Designing a nanobody against a DUF3297 family protein from Limnohabitans

The surface that the nanobody covers on this DUF3297 family protein from Limnohabitans is built from loops, strands and a little helix. It mixes hydrophobic side chains with acidic ones, and the binder meets it mainly through its three variable loops, CDR1, CDR2 and CDR3.

The target sequence is MTDTTRPELPDHLSIDPRSPHFVAAIFEHDIGIRFNGKERADVEEYCISEGWIKVPAGKTVDRKGNPLMLKLKGKVEAFYK

The starting binder sequence is EVQLVESGGGLVQPGGSLRLSCAASGFTFSLYNYAWFRQAPGKEREFVAESRYGRSITYGASVVGRFTMSRDDSKNTVYLQMNSLRAEDTAVYYCAAGSLFSSSGNYAYWGQGTLVTVSS

The predicted pose of the binder on its target:
């Protein structure tokens, strides 16, 4: 039986507290994201129905030096551990 | 430009202390979980410490009570204070990071490591 005190994982979720898609109660729990069948540890936002994740672009920055984000299209699964 | 760079390793006598630093860049520091691992020659990588959002820091059984992990968000830096060092603490120490969506034990980013040698 799953723990009934854990909120249902939403279709769209972000780790950024300034995002309208941030849900603080979810991050009291241990969460994983699987993308195209493989667990990833760099996901900062996902949307299951639209089928994408956002991840840092790595070594790519804009002209101001801010990290660029990549939007990767694919199958997204979110789960509690 | 996502990078984790460890520093502070070196040679120290048994019973001594070292503080390791891990400078992080290329992502928003406060939105990530961090861990320290170590690997001695010929051995499997060993968990040392983990700092997860909203949780107490956890330690490996071999280092609990001797090592203290901390972080300074203003410097984008994670620390490992290592006290009462022993010969068996000799290893390359690695910093690792994963976003708040990472599960424990899964990290996307790793530093190149800093060598700690404990020898008389």

Residues are numbered sequentially along each chain, not by an antibody convention. All structures and changes in binding here are computed, not measured. Each trial makes one edit to the template, meaning the best binder so far, which at first is the starting design.

The first trial is Gly26→Tyr in CDR1, and the variant's predicted hold on the target is firmer than the template's. Glycine only grazes the target's Pro56 and Pro67, whereas the tyrosine lies against Gly58, Lys59 and Val61 in a target loop. Covering that loop with a broad ring probably supplies the gain, though the binder's Arg55 also picks up a salt bridge to the target's Asp30. Tyr26 enters the template.

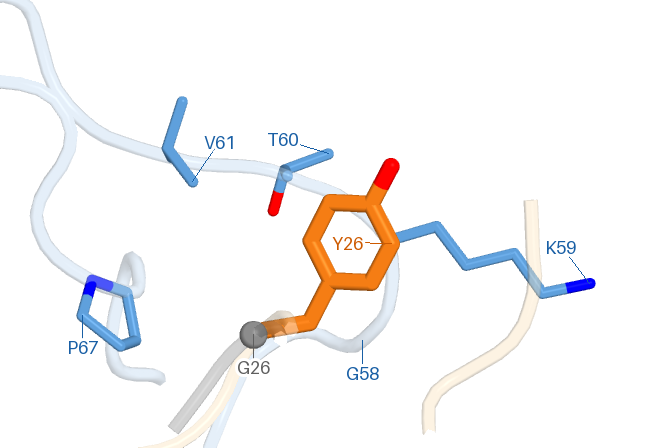
Gly26→Tyr is shown beside target residues Gly58 to Val61 and Pro67, with the old residue gray, the new side chain orange and the target blue. In every panel, a dashed line is a polar contact in that particular model; the text goes by what most predictions agree on, which may be fewer bonds.

With Tyr26→Asp, the binder is predicted to fall far short of the template. Aspartate leaves the target's Gly58, Lys59 and Val61 and merely brushes Pro67, and the binder's Arg55 loses its salt bridge. A short, charged group seems a poor substitute for the ring, so Tyr26 stays.

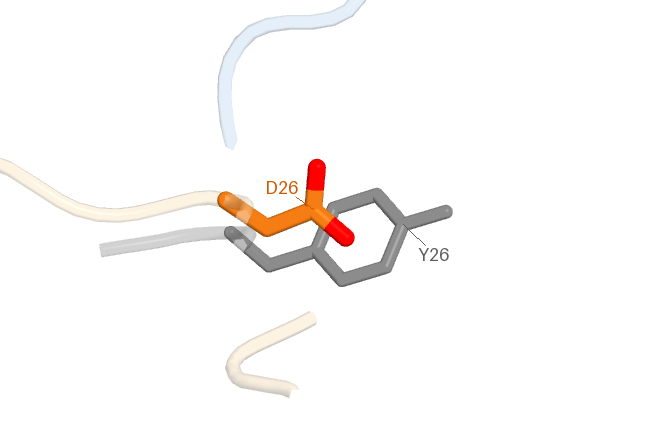
Tyr26→Asp is shown with the old binder laid onto the new pose and no target residue near enough to draw.

After Leu31→Ala in CDR1, binding is expected to drop sharply. Leucine rests on the target's Ile15 and Asp16, while alanine reaches only Ile15, and the binder's Tyr26 slips off the target's Gly58. The longer hydrocarbon chain probably helps seat the loop, and it is retained.

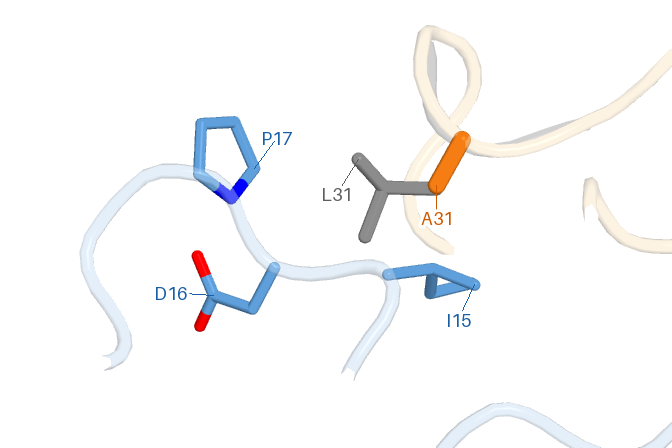
Leu31→Ala is shown with the target's Ile15, Asp16 and Pro17.

Given Tyr53→Phe in CDR2, predicted binding is essentially unaltered. Tyrosine leans on the target's Phe27, which phenylalanine meets only lightly. Neither the hydroxyl nor the closer contact appears to matter much, and the template keeps its tyrosine.

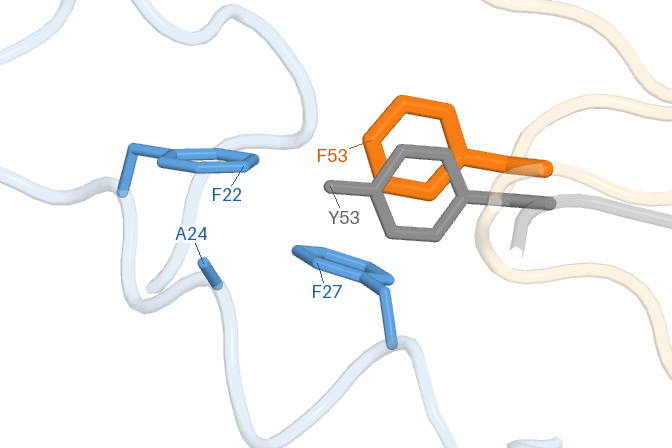
Tyr53→Phe is shown with the target's Phe22, Ala24 and Phe27.

Against the template, Gly98→Ser in CDR3 likely loses on binding. Both residues lie at the fringe of the target's Ala41. Further along the loop, the binder's Ser102 trades contact with Ala41 for a backbone hydrogen bond to the target's Ile31. Glycine may permit a loop shape that serine disturbs, though the contacts do not settle this. Gly98 stays.

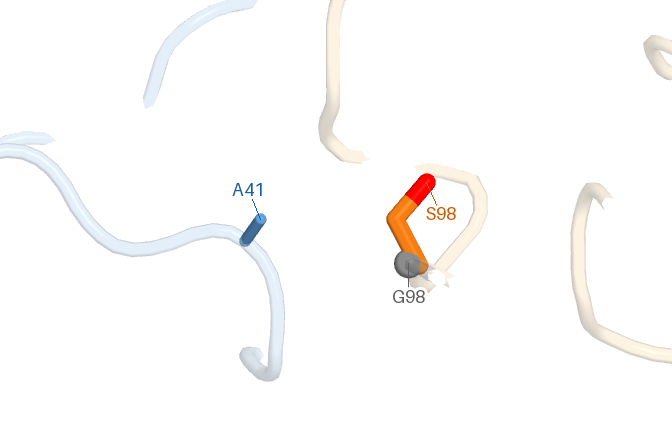
Gly98→Ser is shown beside the target's Ala41.

The Ser99→Lys variant, also in CDR3, is predicted to hold the target far more loosely. Serine makes a backbone-to-backbone hydrogen bond with the target's Ala41, sits against Asp42 and bonds to the backbone of Val43. The lysine variant cannot be placed reliably, so its contacts are unknown. Despite the nearby acids, a long cation may simply not fit, and the edit is dropped.

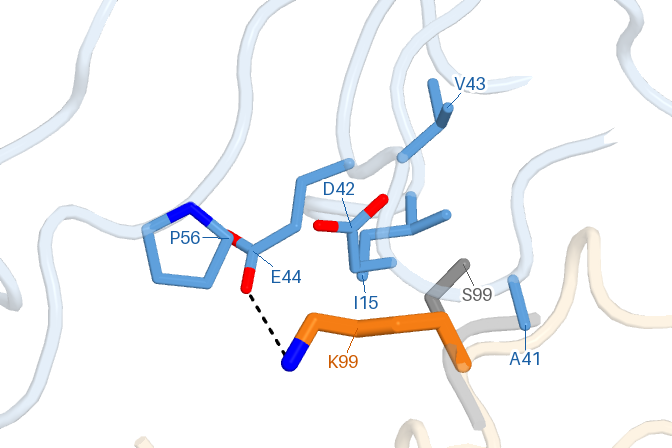
Ser99→Lys is shown with the target's Ile15, Ala41 to Glu44 and Pro56.

With Ser99→Pro, the modelled binder greatly underperforms the template. Proline touches the target's Ile15, Asp42, Val43 and Glu44, but serine's hydrogen bonds to Ala41 and Val43 vanish. Proline has neither a backbone NH nor a hydroxyl to donate, and its extra contact evidently does not compensate. The template is unchanged.

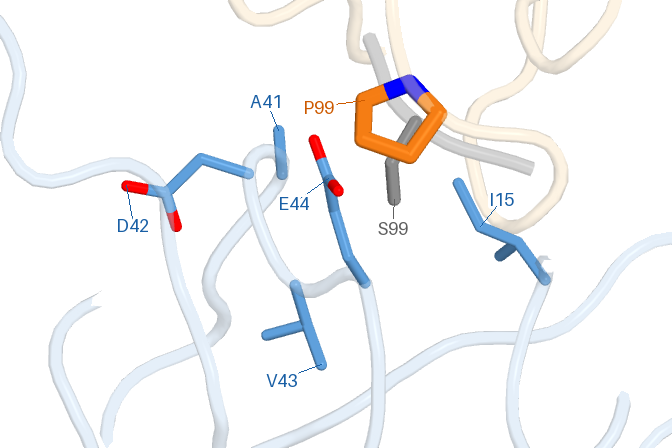
Ser99→Pro is shown with the target's Ile15 and Ala41 to Glu44.

After Tyr107→Phe in CDR3, binding is expected to stay level. Either ring makes only glancing contact with the target's Ala41, which suggests that the hydroxyl has little to do at the interface. Tyr107 remains.

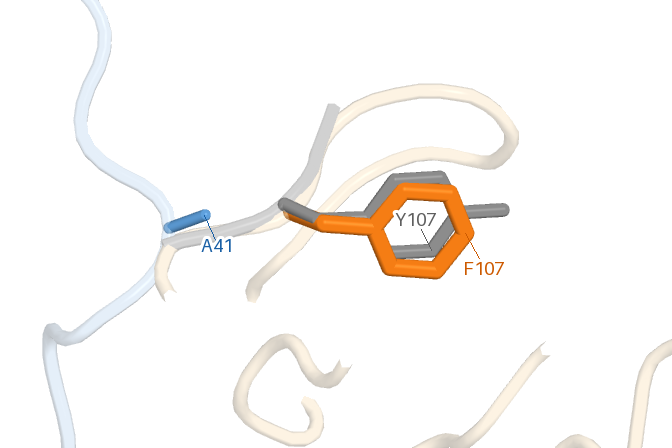
Tyr107→Phe is shown beside the target's Ala41.

Given Thr28→Phe in CDR1, predicted binding is diminished. Threonine scarcely reaches the target's Pro67, while phenylalanine settles against both Pro67 and Asp16. However, the binder's Tyr26 comes away from the target's Gly58, Lys59 and Val61. The new ring appears to cost a better contact than it makes, and it is not kept.

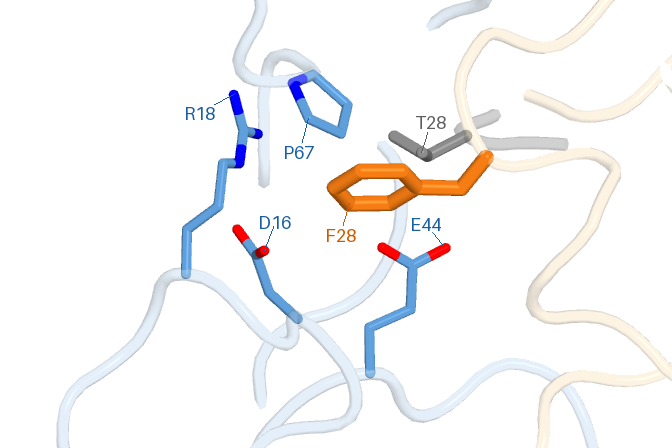
Thr28→Phe is shown with the target's Asp16, Arg18, Glu44 and Pro67.

Against the template, Ala108→Phe in CDR3 likely loses by a wide margin. Both side chains rest on the target's Ala41 and Asp42, so the contacts offer no explanation. Crowding by the much larger ring is one possibility. Ala108 is retained.

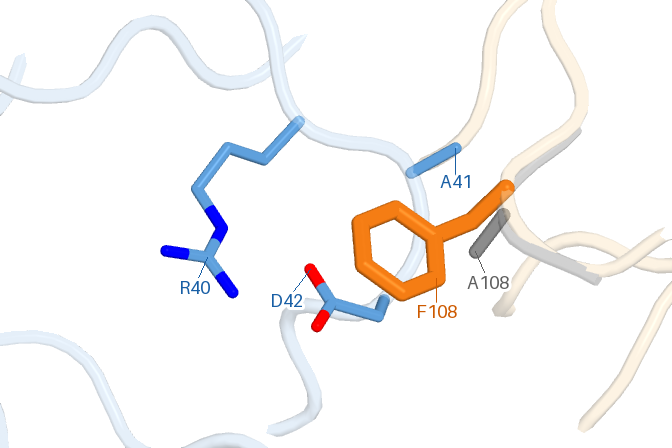
Ala108→Phe is shown with the target's Arg40, Ala41 and Asp42.

The Ser103→Phe variant, in CDR3, has a firmer predicted hold than the template. Serine hydrogen-bonds to the target's Glu39, pairs backbone to backbone with Ile31 and touches Lys81. Phenylalanine gives up those bonds but spreads across Asp30, Gly32, Phe79 and Lys81, while the binder's Ser102 takes over the pairing with Ile31. The binder's Asn106 also loses its bond to Glu39. Burying more surface plausibly outweighs these polar losses, and Phe103 joins the template.

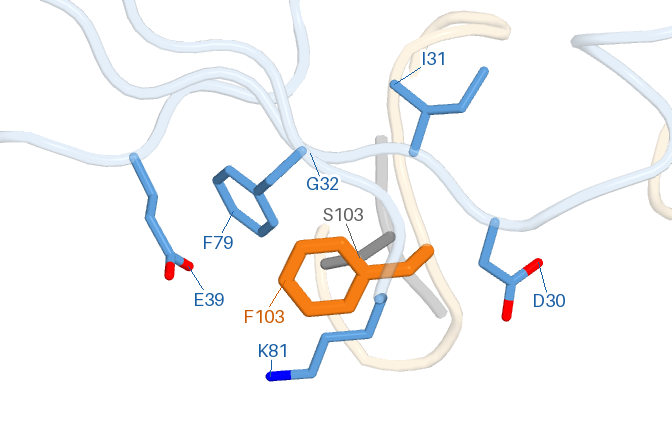
Ser103→Phe is shown with the target's Asp30 to Gly32, Glu39, Phe79 and Lys81.

With Arg52→Asn in CDR2, the binder is predicted to perform far below the template. Arginine forms a salt bridge with the target's Asp30, which the shorter, neutral asparagine hardly reaches. Losing that charge pair is the likeliest cause, so Arg52 stays.

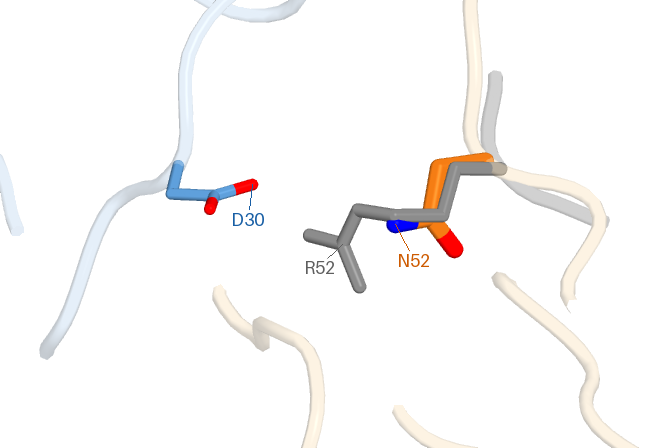
Arg52→Asn is shown beside the target's Asp30.

After Phe101→Asp in CDR3, binding is expected to decrease steeply. Phenylalanine sits among the target's Leu13, Ile15, Phe27, Ile31, Ile33, Val43 and Tyr46, and also touches Ser14, Glu44 and Glu45. No dependable arrangement emerges for the aspartate variant. A carboxylate would be costly to bury in a hydrophobic pocket bordered by acids, and the edit is discarded.

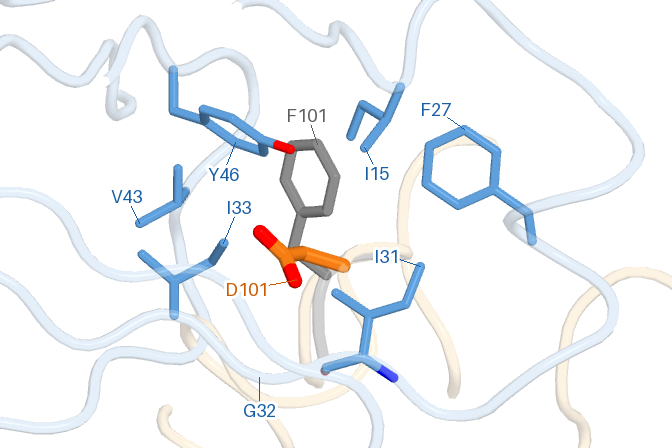
Phe101→Asp is shown with the variant laid onto the earlier pose, among the target's Ile15, Phe27, Ile31, Ile33, Val43 and Tyr46.

Given Ser102→Gln in CDR3, predicted binding is greatly diminished. Glutamine lies against the target's Ala41 but lacks serine's backbone hydrogen bond with Ile31, and the binder's Ser99 loses contact with the target's Asp42. The longer side chain probably pushes the loop out of position. Ser102 remains.

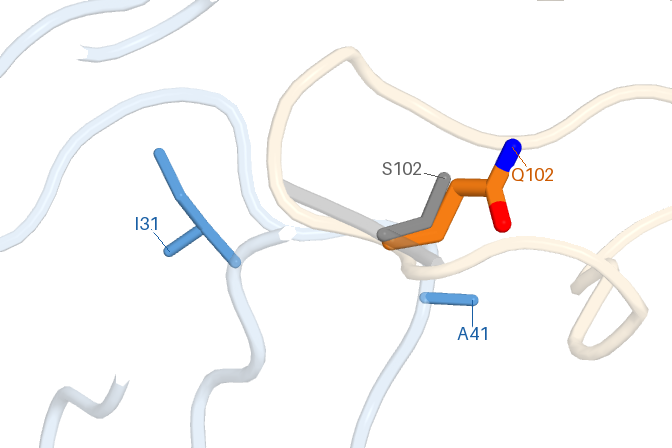
Ser102→Gln is shown with the target's Ile31 and Ala41.

Against the template, Phe27→Gln in the binder's CDR1 likely loses on binding. The ring rests on the target's Pro56, whereas glutamine meets Asn66 instead, and the binder's Tyr26 leaves the target's Gly58. An aromatic ring suits the nonpolar face of proline and may also brace CDR1, so the phenylalanine's absence could matter in either way. The edit is not kept.

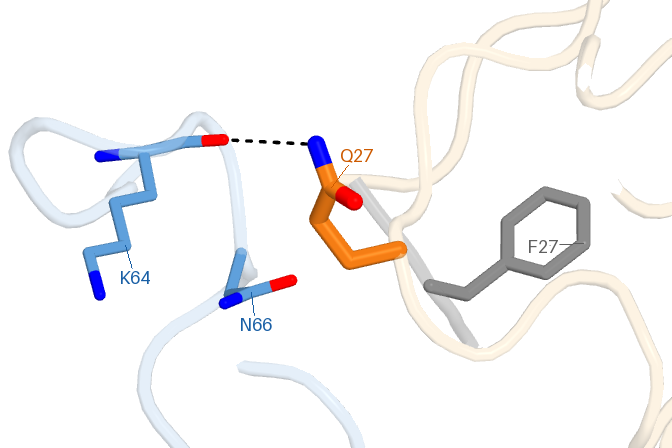
The binder's Phe27→Gln is shown with the old binder laid onto the new pose, near the target's Lys64 and Asn66.

The Ser99→Thr variant is predicted to hold the target much more loosely. Threonine preserves the hydrogen bonds to the target's Ala41 and Val43 and adds contact with Ile15. Yet the binder's Phe101 withdraws from the target's Ser14 and Glu45, and the binder's Ser102 loses its backbone bond to the target's Ile31. Read alongside lysine and proline, this suggests a site too tight even for an added methyl group. Ser99 stays.

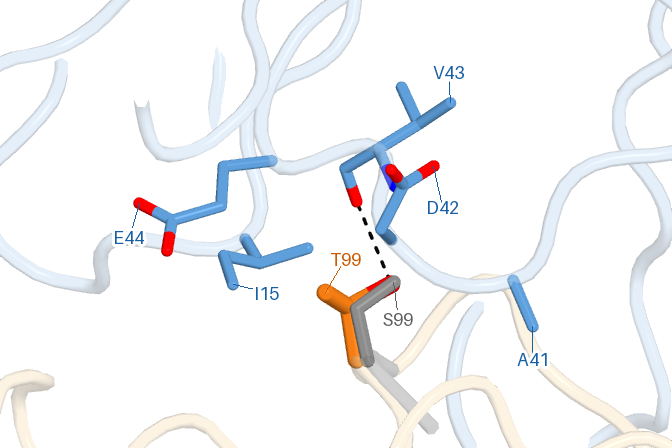
Ser99→Thr is shown with the target's Ile15 and Ala41 to Glu44.

With Tyr32→Val in CDR1, the binder is predicted to underperform the template badly. Tyrosine both lies against the target's Glu44 and hydrogen-bonds to it. The valine variant's placement is too uncertain to read, but valine lacks the reach and the hydroxyl for that role. Tyr32 is retained.

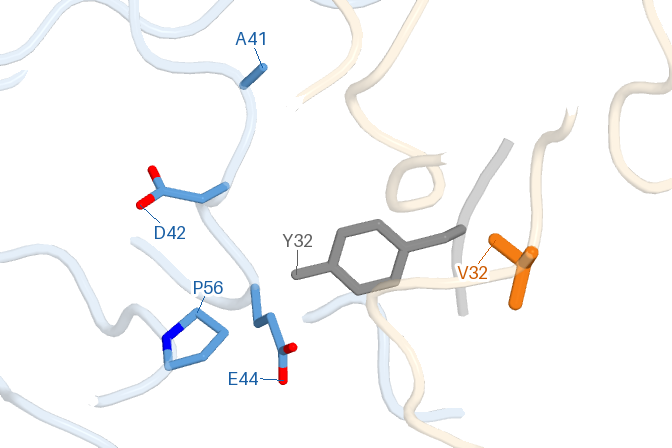
Tyr32→Val is shown with the target's Ala41, Asp42, Glu44 and Pro56.

After Asn106→Glu in CDR3, binding is expected to remain about the same. Asparagine now only skirts the target's Glu39, Arg40 and Ala41, and glutamate brings a like charge close to Glu39. Any repulsion may be softened by water or offset by the binder's Phe103 gaining contact with the target's Ile31 and Tyr80. The template keeps Asn106.

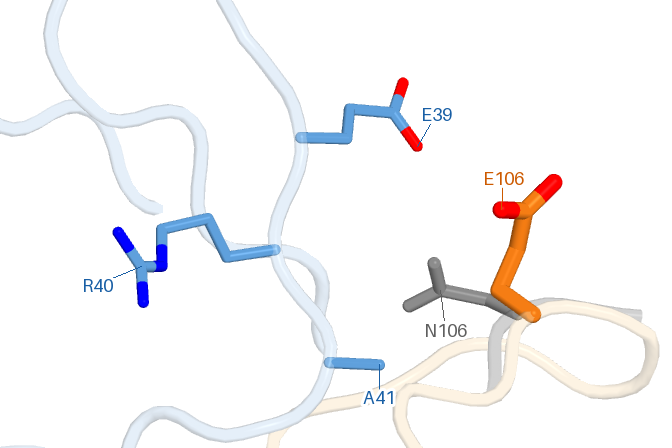
Asn106→Glu is shown with the target's Glu39, Arg40 and Ala41.

Given Phe101→Leu, predicted binding is improved. Leucine keeps contact with the target's Ile15, Phe27, Ile31, Val43 and Tyr46, while giving up Leu13, Ser14, Ile33, Glu44 and Glu45. The binder's Phe103 leaves the target's Phe79 but gains contact and a backbone hydrogen bond with Ile31, and the binder's Ser102 returns to the target's Ala41. Unlike aspartate, leucine keeps the pocket hydrophobic, and its smaller size may let the loop settle more closely. Leu101 enters the template.

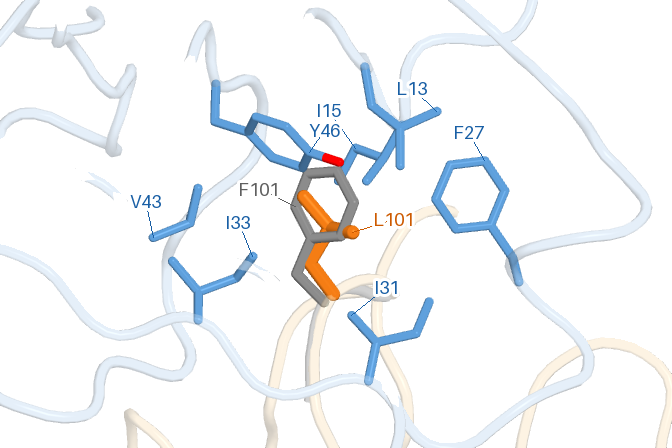
Phe101→Leu is shown among the target's Leu13, Ile15, Phe27, Ile31, Ile33, Val43 and Tyr46.

The best design carries Gly26→Tyr, Ser103→Phe and Phe101→Leu. Its interface is modelled with confidence, and it is predicted to bind far better than the starting design.

Its sequence is EVQLVESGGGLVQPGGSLRLSCAASYFTFSLYNYAWFRQAPGKEREFVAESRYGRSITYGASVVGRFTMSRDDSKNTVYLQMNSLRAEDTAVYYCAAGSLLSFSGNYAYWGQGTLVTVSS

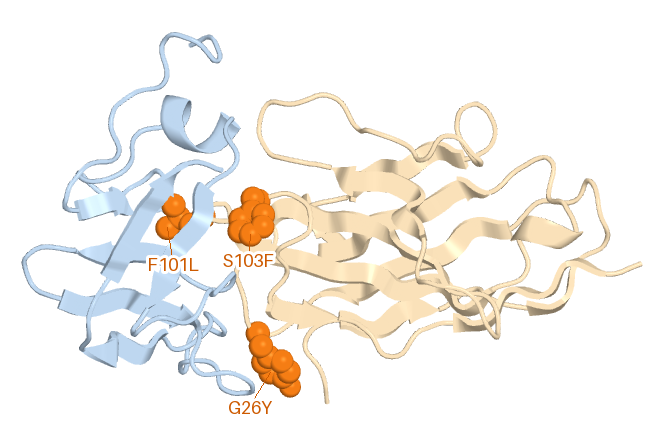
The final complex is shown with the target pale blue, the binder pale orange and the side chains that differ from the start as orange spheres.

For this target, the predictions favor a hydrophobic residue at binder position 101, leucine over phenylalanine, in the pocket formed by the target's Ile15, Phe27, Ile31, Val43 and Tyr46. Around it they favor small residues at binder positions 98, 99, 102 and 108, with Ser99 and Ser102 hydrogen-bonded to the target's backbone. Aromatic rings suit binder position 26, over the target's Gly58 and Lys59, and position 103, over Gly32 and Lys81. The binder's Phe27 and Leu31 are worth preserving, as are its Arg52 and Tyr32, which pair with the target's Asp30 and Glu44 respectively. Binder positions 53, 106 and 107 tolerate the edits tried. The changes to avoid are aspartate at 26 or 101, added bulk at the small CDR3 positions, and a ring at 28 that draws Tyr26 off the target.